# Fitting an antibody to a thioesterase surface

The target was a thioesterase from *Niveibacterium*, and the binder was an antibody Fv, a heavy and a light variable domain. No laboratory measurements entered this story: the structures and the binding outcomes alike were computational predictions.

Target sequence: MSQAFSGEAAWLLDQVESALGALRAAVAPDCLRLGDAQIQIERSLPRGGDVEHHWTISESGRAGLRVAAYLAERNDPRPAVRISLTYVISDPLSGKPSLLDAERLARLNSLRA

Starting design, heavy then light: VH: QVQLVQSGAELKKPGSSVKVSCKASGYTFTDKFMNWVKQAPGQGLEWIGRIDPDDGETHYNQDFKDKATLTVDKSTNTAYMELSSLRSEDTAVYYCARETYFGIEDWGQGTLVTVSS VL: DIQMTQSPSTLSASVGDRVTITCKASENVYNQLSWYQQKPGKAPKLLIYGANNLQTGVPSRFSGSGSGTDFTLTISSLQPDDFATYYCGQGLGETWTFGQGTKVEVK

The predicted pose of the binder on its target:
């Protein structure tokens, strides 16, 4: 992660990443390592305000996951920010990409449905 | 722009060996797996194995574990496949193919290996 | 190992036809399926990954569907550039396996 991230971009990314507990549980004991993030801001979100987040797994590969997310204000359900994240599933001890097995793909598949 | 450039065609005698090279450019060589795939004349695609260029770890198709040896040279961004004890059934085009985290994506141009008695 | 069976082996079609190619896995591969196009003398080219995701630069007339064991590649309106051999491939776990191929040829 670049230390050159603006305060707003870092905050938006943090909102989505903090909501990914079920995804992290599905890939356990491996970790999610962020490989790419794309943020499209259609309108501002209130600083420190109530922000709702919605996410889905848009793709699962051999060692990669893509997450499609959006953020909205509590009182306005229209997406204000759209975020696309690409994660590498990594072995926490070696740091190497970890290939998804059938068990973890089954857990991930239950999150897509 | 990702590019995989393989060494030229080889004509070999039965019982000999051959080493095919695959030079990668346009990405960080150690970040992605490199696969090797066989295509015999008029036939489909058969996966040989893969190598992690970061540490040299390999996984092979069981049918090729005594035939193929995969290595890398990180200093030249080059992957290698050596085929031993060549037989006529080893005549094929051999591809290197870069694997992203979502699957095999980029392919080299292929190297024809011909084994003739 | 997971075996991939394509059908048909050969398909004759005309420009403008809707073409459907199927791929069946011997075991559940979830959405872990890719489609490749290969023309004579050329390397394979990725068309579809993750069952239904179109690779960048691939025309929108190509689409993929299916999950689990049954998958389909569809060309909505065949173009002259689409006469080729098509392969499905899956890489669940440590290995890759490919279907035997489907040749789409001019009628």
């Amino acid at each position: 992660m670049s230390q050159a991230f603006s305060g707003e971009a870092a905050w938006l990314l943090d909102q989505v990443e903090s909501a990914l507990g079920a995804l992290r549980a599905a890939v356990a004991p491996d970790c999610l390592r962020l490989g790419d993030a794309q943020i499209q801001i259609e309108r501002s979100l209130p600083r420190g305000g109530d922000v709702e987040h919605h996410w889905t797994i848009s793709e699962s590969g051999r060692a990669g996951l893509r997450v499609a997310a959006y953020l909205a204000e509590r009182n306005d359900p229209r997406p204000a920010v759209r975020i696309s994240l690409t994660y590498v599933i990594s072995d926490p001890l070696s740091g190497k990409p970890s290939l998804l097995d059938a068990e973890r793909l089954a857990r991930l598949n239950s999150l897509r449905a | 722009q990702v590019q995989l450039v393989q060494s030229g065609a080889e004509l070999k005698k039965p019982g000999s060996s051959v080493k095919v090279s695959c030079k990668a450019s346009g990405y960080t060589f150690t970040d992605k797996f490199m696969n090797w795939v066989k295509q015999a004349p008029g036939q489909g695609l058969e996966w040989i194995g893969r190598i992690d260029p970061d540490d040299g770890e390999t996984h092979y198709n069981q049918d090729f574990k005594d035939k193929a040896t995969l290595t890398v040279d990180k200093s030249t961004n080059t992957a290698y496949m050596e085929l031993s004890s060549l037989r006529s059934e080893d005549t094929a085009v051999y591809y290197c193919a870069r694997e992203t985290y979502f699957g095999i994506e980029d392919w080299g141009q292929g190297t024809l290996v011909t084994v003739s008695s | 190992d997971i075996q991939m069976t394509q059908s048909p082996s050969t398909l004759s079609a005309s420009v403008g036809d809707r073409v459907t190619i199927t791929c069946k896995a011997s075991e559940n591969v979830y959405n872990q399926l890719s489609w490749y196009q290969q023309k004579p003398g050329k390397a394979p080219k990725l068309l579809i990954y993750g069952a239904n995701n179109l690779q960048t630069g691939v025309p929108s007339r190509f689409s993929g569907s299916g999950s689990g064991t049954d998958f389909t590649l569809t060309i909505s309106s065949l173009q002259p550039d689409d006469f080729a051999t098509y392969y499905c491939g899956q890489g669940l776990g440590e290995t890759w396996t490919f279907g035997q191929g489907t040749k789409v040829e001019v009628k």

Residues were numbered straight along each chain as shown, not in an antibody numbering scheme.

The site on the target combined a strand region (S58 to S60, G64 to R66, T86, V88, K96, P97), the loop residues G61 to A63 and L99 to D101, and a helix face with A102, L105, A106 and N109. It was a mixed surface: apolar patches broken up by charge, with E59 negative and R62, R66 and K96 positive.

In the starting model, the heavy chain placed Y101 and F102, from its third CDR loop, against the strands. Heavy E99 paired with target R62, while heavy D52, D55 and E57 gathered around target K96. The light chain covered the helix with Y30, reached S60 and its neighbors with N31 and Q32, and met E59 with Y49 and N53. Light G91, G93 and W96 lay against R62. This design was the first running best, and every mutation was judged against the running best of its moment.

## 1. Heavy D52S + heavy Y101A + heavy F102Q

Taken together, these three mutations were classified as strongly affinity-reducing, by prediction. The running best stayed as it was.

In the running best, heavy D52 formed a salt bridge with target K96. Heavy Y101 packed on A63, V88 and P97 and shared backbone hydrogen bonds with R62, A63 and G64, while heavy F102 covered a broad patch from E59 to R66 and T86. The variant could not be placed reliably, so its new contacts were unknown. Losing two aromatic rings at once probably hurt, but the step could not divide the blame among the three.

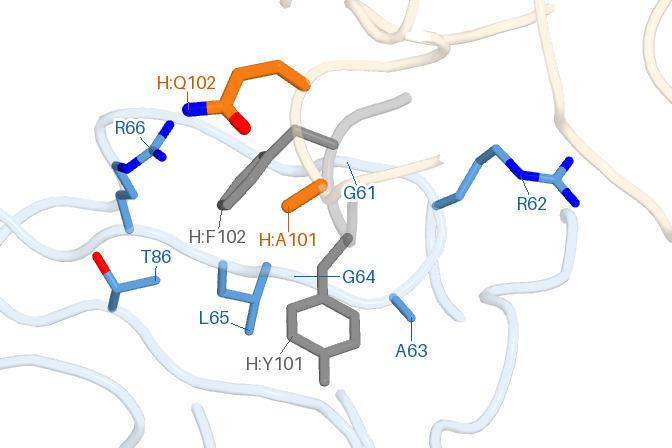
Heavy Y101A and F102Q laid onto the earlier design's pose, old side chains gray and new ones orange, with target residues including R62, A63, L65 and R66 in blue. The close-ups each come from a single predicted structure, whose polar contacts are dashed; the text counts only contacts that most of the models share.

## 2. Heavy Y101P + light N53K + light T95S

For this trio, binding was predicted to deteriorate sharply versus the running best, and the starting design was kept.

Heavy Y101 was the residue with both the apolar packing and the backbone hydrogen bonds. Light N53 packed on target E59, and light T95 made only slight contact with R62. No dependable pose came out for the variant. Proline has no backbone N-H and no aromatic ring, so Y101P was a plausible source of trouble, though the step did not isolate it. Nor did it show whether a lysine at light 53 could have paired with E59.

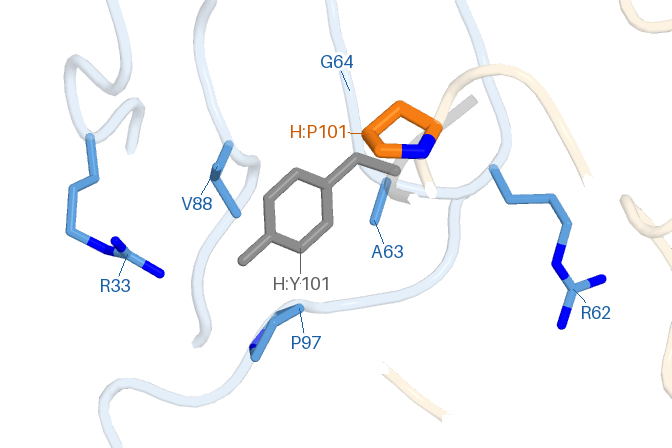
Heavy Y101P laid onto the earlier design's pose, with target residues including R62, A63, G64, V88 and P97.

## 3. Heavy Y101L

Heavy Y101L in the binder was likely a much poorer binder than the running best, according to the prediction. It was not carried forward.

Here heavy 101 changed alone. Tyrosine had packed on target A63, V88 and P97, and leucine, also able to make apolar contacts, might have seemed a fair stand-in. The model settled on no trustworthy arrangement for it. Leucine is smaller and not aromatic, which suggests that this pocket depended on the tyrosine ring and not simply on greasiness.

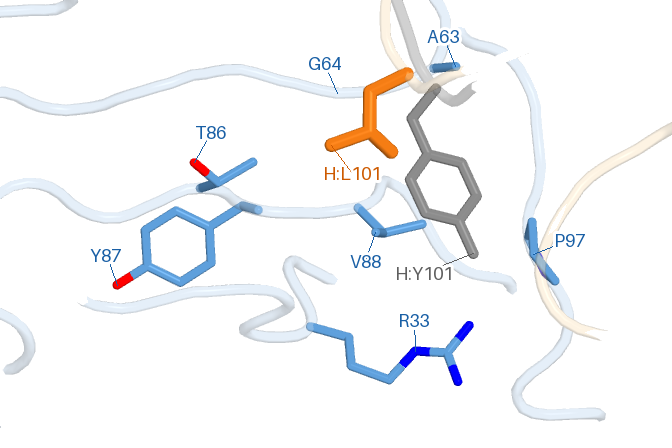
Heavy Y101L, with target residues including A63, G64, V88 and P97.

## 4. Heavy D55N

Heavy D55N was predicted to render the binder less potent at binding the target than the running best, a plain loss. The running best was unchanged.

Heavy D55, in the second CDR loop, had formed a salt bridge with target K96. Asparagine is nearly the same size but carries no charge, and its contacts could not be modelled with confidence. The likeliest reading is that the missing negative charge weakened the hold on K96, even with D52 and E57 still nearby.

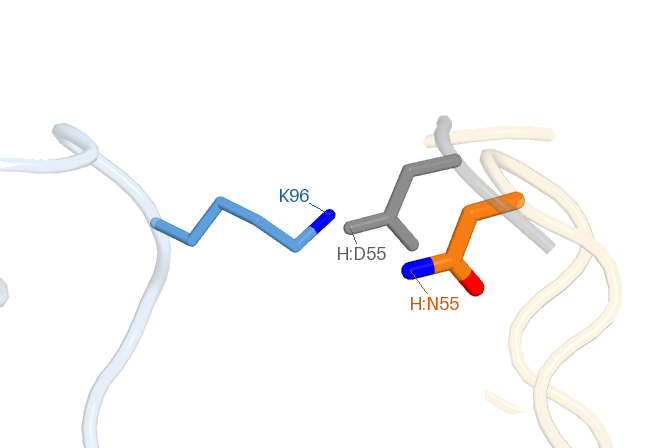
Heavy D55N beside target K96.

## 5. Heavy Y101S

This mutation was classified as strongly affinity-reducing, again by prediction, so the starting design remained the running best.

Serine at heavy 101 kept a hydroxyl group but gave up the whole ring that had rested on target A63, V88 and P97. The new residue had no reliable placement. The result fits the same inference as leucine did: a small polar side chain probably could not fill the space the tyrosine had occupied.

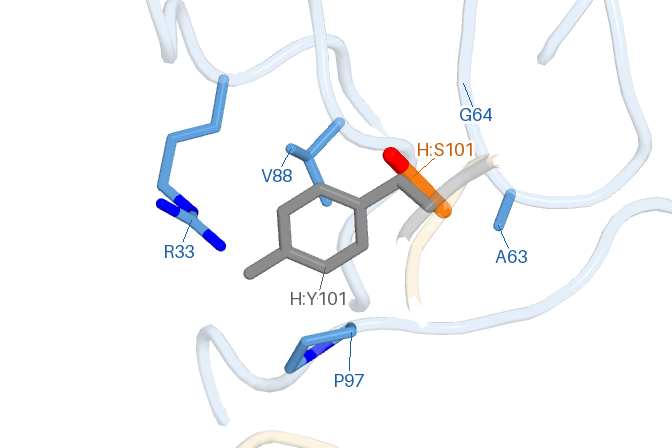
Heavy Y101S, with target residues including A63, G64, V88 and P97.

## 6. Heavy F102D

With heavy F102D, binding was predicted to deteriorate greatly versus the running best. The mutation was dropped.

Heavy F102 had packed across E59, S60, G61, G64, L65, R66 and T86 of the target, one of the widest contacts in the interface. Aspartate is small and negatively charged, and the model offered no firm pose for it. An apolar ring covering that much surface is poorly replaced by a short charged group, which probably explains the loss, despite R66 being close by.

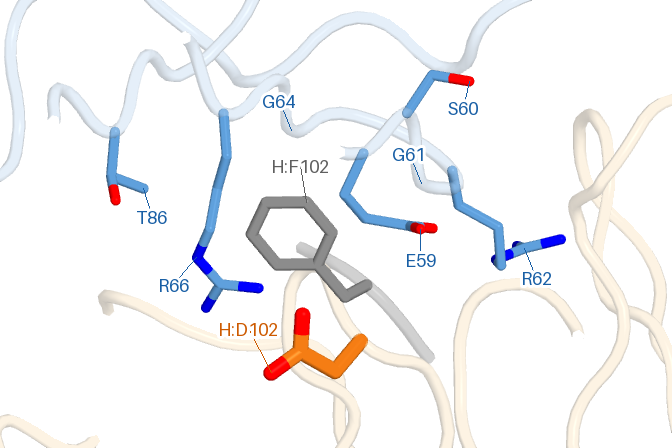
Heavy F102D laid onto the earlier design's pose, with target residues including E59, G61, G64, R66 and T86.

## 7. Light Y49R

Light Y49R in the binder was likely a better binder than the running best, by prediction. It became the new running best.

Light 49 is a framework position just outside the CDR loops. The tyrosine had packed on target E59 and hydrogen-bonded to R66. The arginine still packed on E59 and added a salt bridge with it, but its positive charge now sat close to that of R66. The gain suggests that the attraction to E59 outweighed the repulsion from R66.

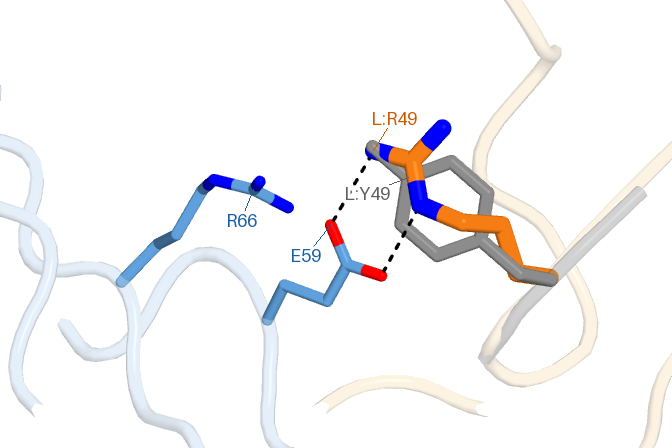
Light Y49R, with target residues E59 and R66.

## 8. Heavy E99I

Heavy E99I was predicted to leave the binder far less potent at binding the target than the running best, which therefore still differed from the start only by light R49.

Heavy E99 had both packed on target R62 and formed a salt bridge with it. Isoleucine could in principle have packed, but it had no charge to offer, and its position in the model was not dependable. Losing the partner for a positively charged arginine was the probable cost.

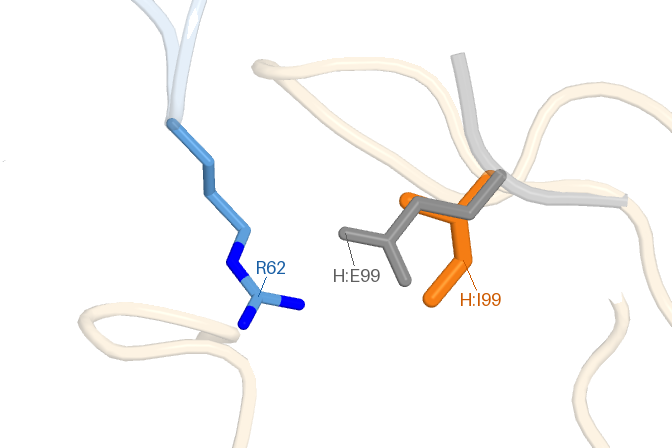
Heavy E99I laid onto the earlier design's pose, with target residue R62.

## 9. Heavy Y101T + heavy F102H + light Y30H

This combination was classified as strongly affinity-reducing in the prediction, and none of it was kept.

Both heavy residues still made their broad contacts in the running best, while light Y30 hydrogen-bonded to the backbone of target A102 and packed on L105, A106 and N109. The variant's own contacts could not be resolved. Threonine lacks the ring of tyrosine, and histidine, though aromatic, is more polar than phenylalanine. Either change might have contributed, as might the one at light 30; the step could not separate them.

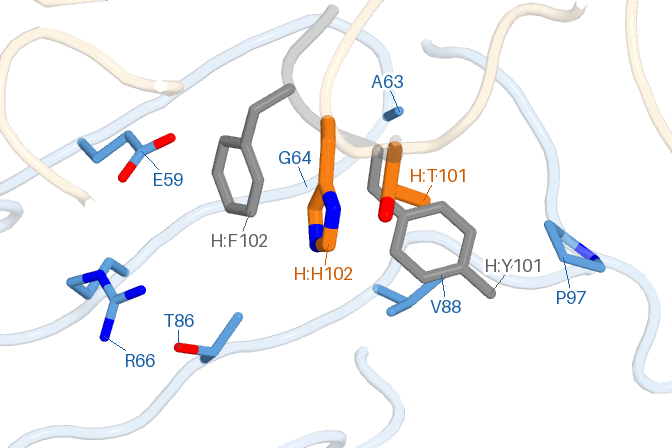
Heavy Y101T and F102H, with target residues including E59, A63, R66, V88 and P97.

## 10. Heavy E99V

For heavy E99V, binding was predicted to deteriorate heavily versus the running best, and the glutamate stayed.

This was a second test of an uncharged, branched side chain opposite target R62, where the glutamate had packed and formed its salt bridge. Valine, smaller still than isoleucine, also ended without a convincing pose. The two results agree with the view that R62 called for a negative charge.

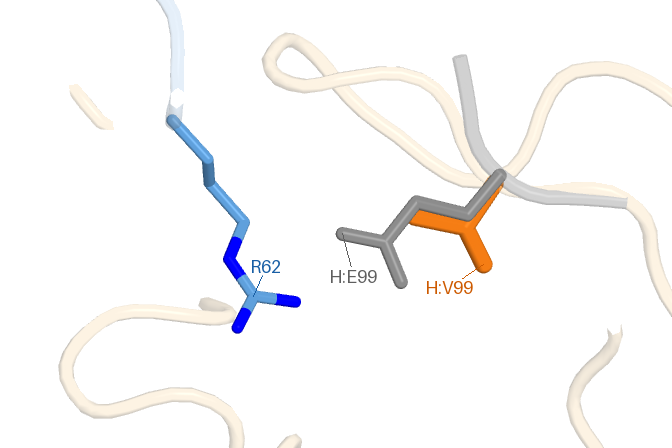
Heavy E99V laid onto the earlier design's pose, with target residue R62.

## 11. Heavy F102D

Heavy F102D, now tried with light R49 in place, was likely a much poorer binder than the running best, as predicted. Nothing changed in the running best.

The phenylalanine had kept its wide contact from target E59 through R66 to T86, and once more the aspartate had no reliable placement. The arginine at light 49 had not rescued the mutation. The earlier inference still served: this patch seemed to need a large apolar ring.

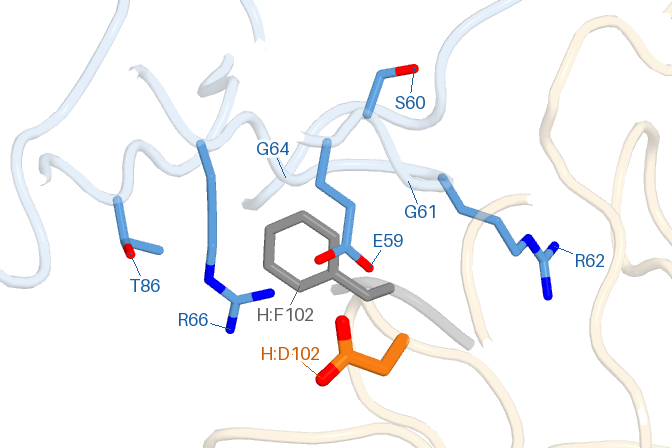
Heavy F102D laid onto the earlier design's pose carrying light R49, with target residues including E59, G61, G64, R66 and T86.

## 12. Heavy F33Y + light R49Y + light G91A

These three mutations together were predicted to render the binder less potent at binding the target than the running best, so light R49 was retained.

Heavy F33 had packed on target L99, and as tyrosine it made only marginal contact with P97 and L99. Light 49, returned to tyrosine, hydrogen-bonded to E59 and R66 but lost the salt bridge with E59. Light A91 kept its backbone hydrogen bond to R62 and gained some packing there. Losing the salt bridge may have mattered, in line with step 7, but the three effects were not separated.

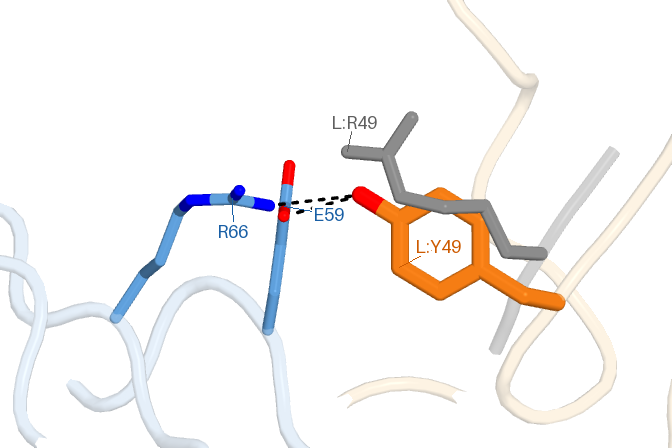
Light R49Y, with target residues E59 and R66.

## 13. Light G91Q

This mutation was classified as affinity-enhancing, by prediction, and was carried forward alongside light R49.

Glycine at light 91 had offered target R62 only a backbone hydrogen bond. Glutamine kept that bond and added a side chain that packed on R62. The extra contact is the likely source of the gain, since the glycine had no side chain with which to make it.

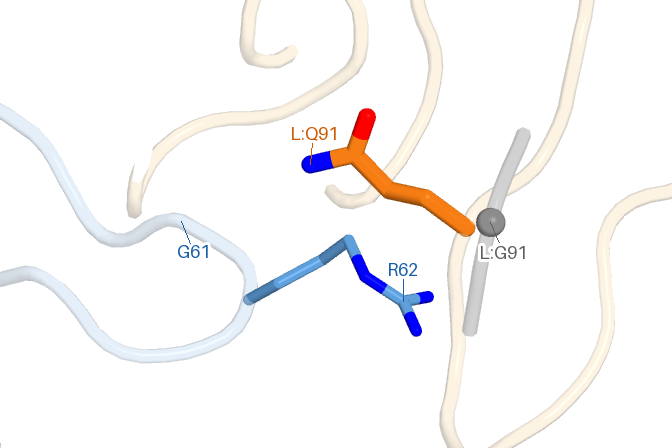
Light G91Q, with target residues G61 and R62.

## 14. Heavy D52T

With heavy D52T, binding was predicted to hold steady versus the running best. As it brought no improvement, the aspartate was kept.

The salt bridge between heavy D52 and target K96 disappeared, and threonine made no lasting contact with the target. That the prediction barely moved suggests that heavy D55 and E57, both still acidic, could cover for the missing charge.

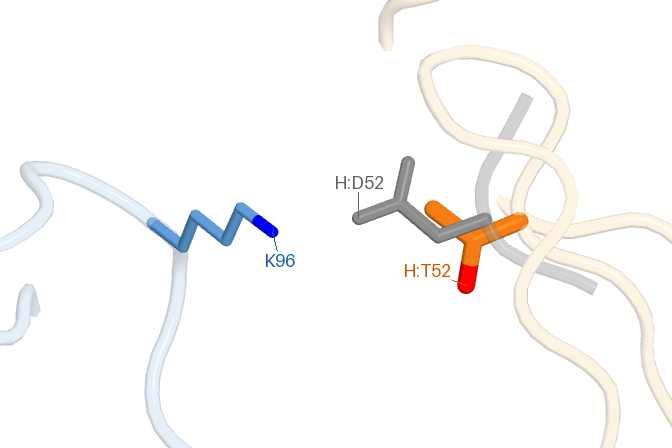
Heavy D52T beside target K96.

## 15. Heavy D31K + light Y30F + light N53I

This trio in the binder was likely a better binder than the running best, by prediction, and all three mutations were adopted.

The contacts did not plainly explain why. Light F30 lost the hydrogen bond to the backbone of target A102 but still packed on A102, L105 and A106. Light I53 packed on E59, as the asparagine had. Heavy 31 had no steady target contact before or after, and light Q32 lost a hydrogen bond to the backbone of G61. The gain belonged to the group, and no single member could claim it.

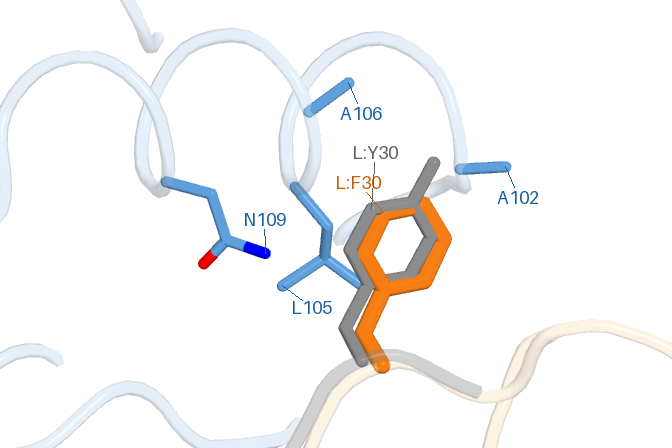
Light Y30F, with target residues A102, L105, A106 and N109.

## The design that came out on top

The best design overall was the one from step 15, carrying heavy D31K and light Y30F, Y49R, N53I and G91Q. It was predicted to bind far better than the start, with moderate confidence in its modelled interface.

Final design, heavy then light: VH: QVQLVQSGAELKKPGSSVKVSCKASGYTFTKKFMNWVKQAPGQGLEWIGRIDPDDGETHYNQDFKDKATLTVDKSTNTAYMELSSLRSEDTAVYYCARETYFGIEDWGQGTLVTVSS VL: DIQMTQSPSTLSASVGDRVTITCKASENVFNQLSWYQQKPGKAPKLLIRGANILQTGVPSRFSGSGSGTDFTLTISSLQPDDFATYYCGQQLGETWTFGQGTKVEVK

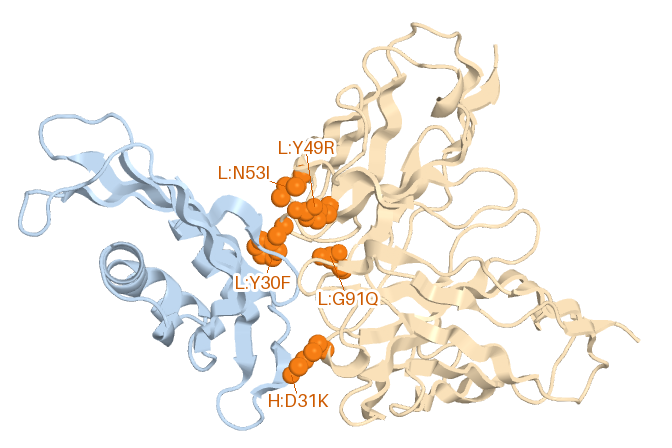
The whole final complex, target pale blue and binder pale orange, with the side chains that differ from the start shown as orange spheres.

## What this target wants from a binder

The predictions favored a heavy chain with two adjacent aromatic residues. Position 101 favored tyrosine against target A63, V88 and P97: leucine and serine each failed there alone, and alanine, proline and threonine failed in company. Position 102 favored phenylalanine over the E59 to T86 patch. Aspartate lost there twice, while glutamine and histidine were tried only within losing groups.

Charge had to match. Heavy 99 favored an acid facing R62, and branched apolar residues there were best avoided. Around K96, acids were favored, but not equally: D55 mattered on its own, whereas D52 could become threonine at little predicted cost.

On the light chain, arginine at 49 suited E59 despite the nearby R66, and glutamine at 91 added useful contact with R62. Phenylalanine at 30 and isoleucine at 53 were compatible with the best prediction, but they arrived together with heavy D31K, so their separate worth remained open.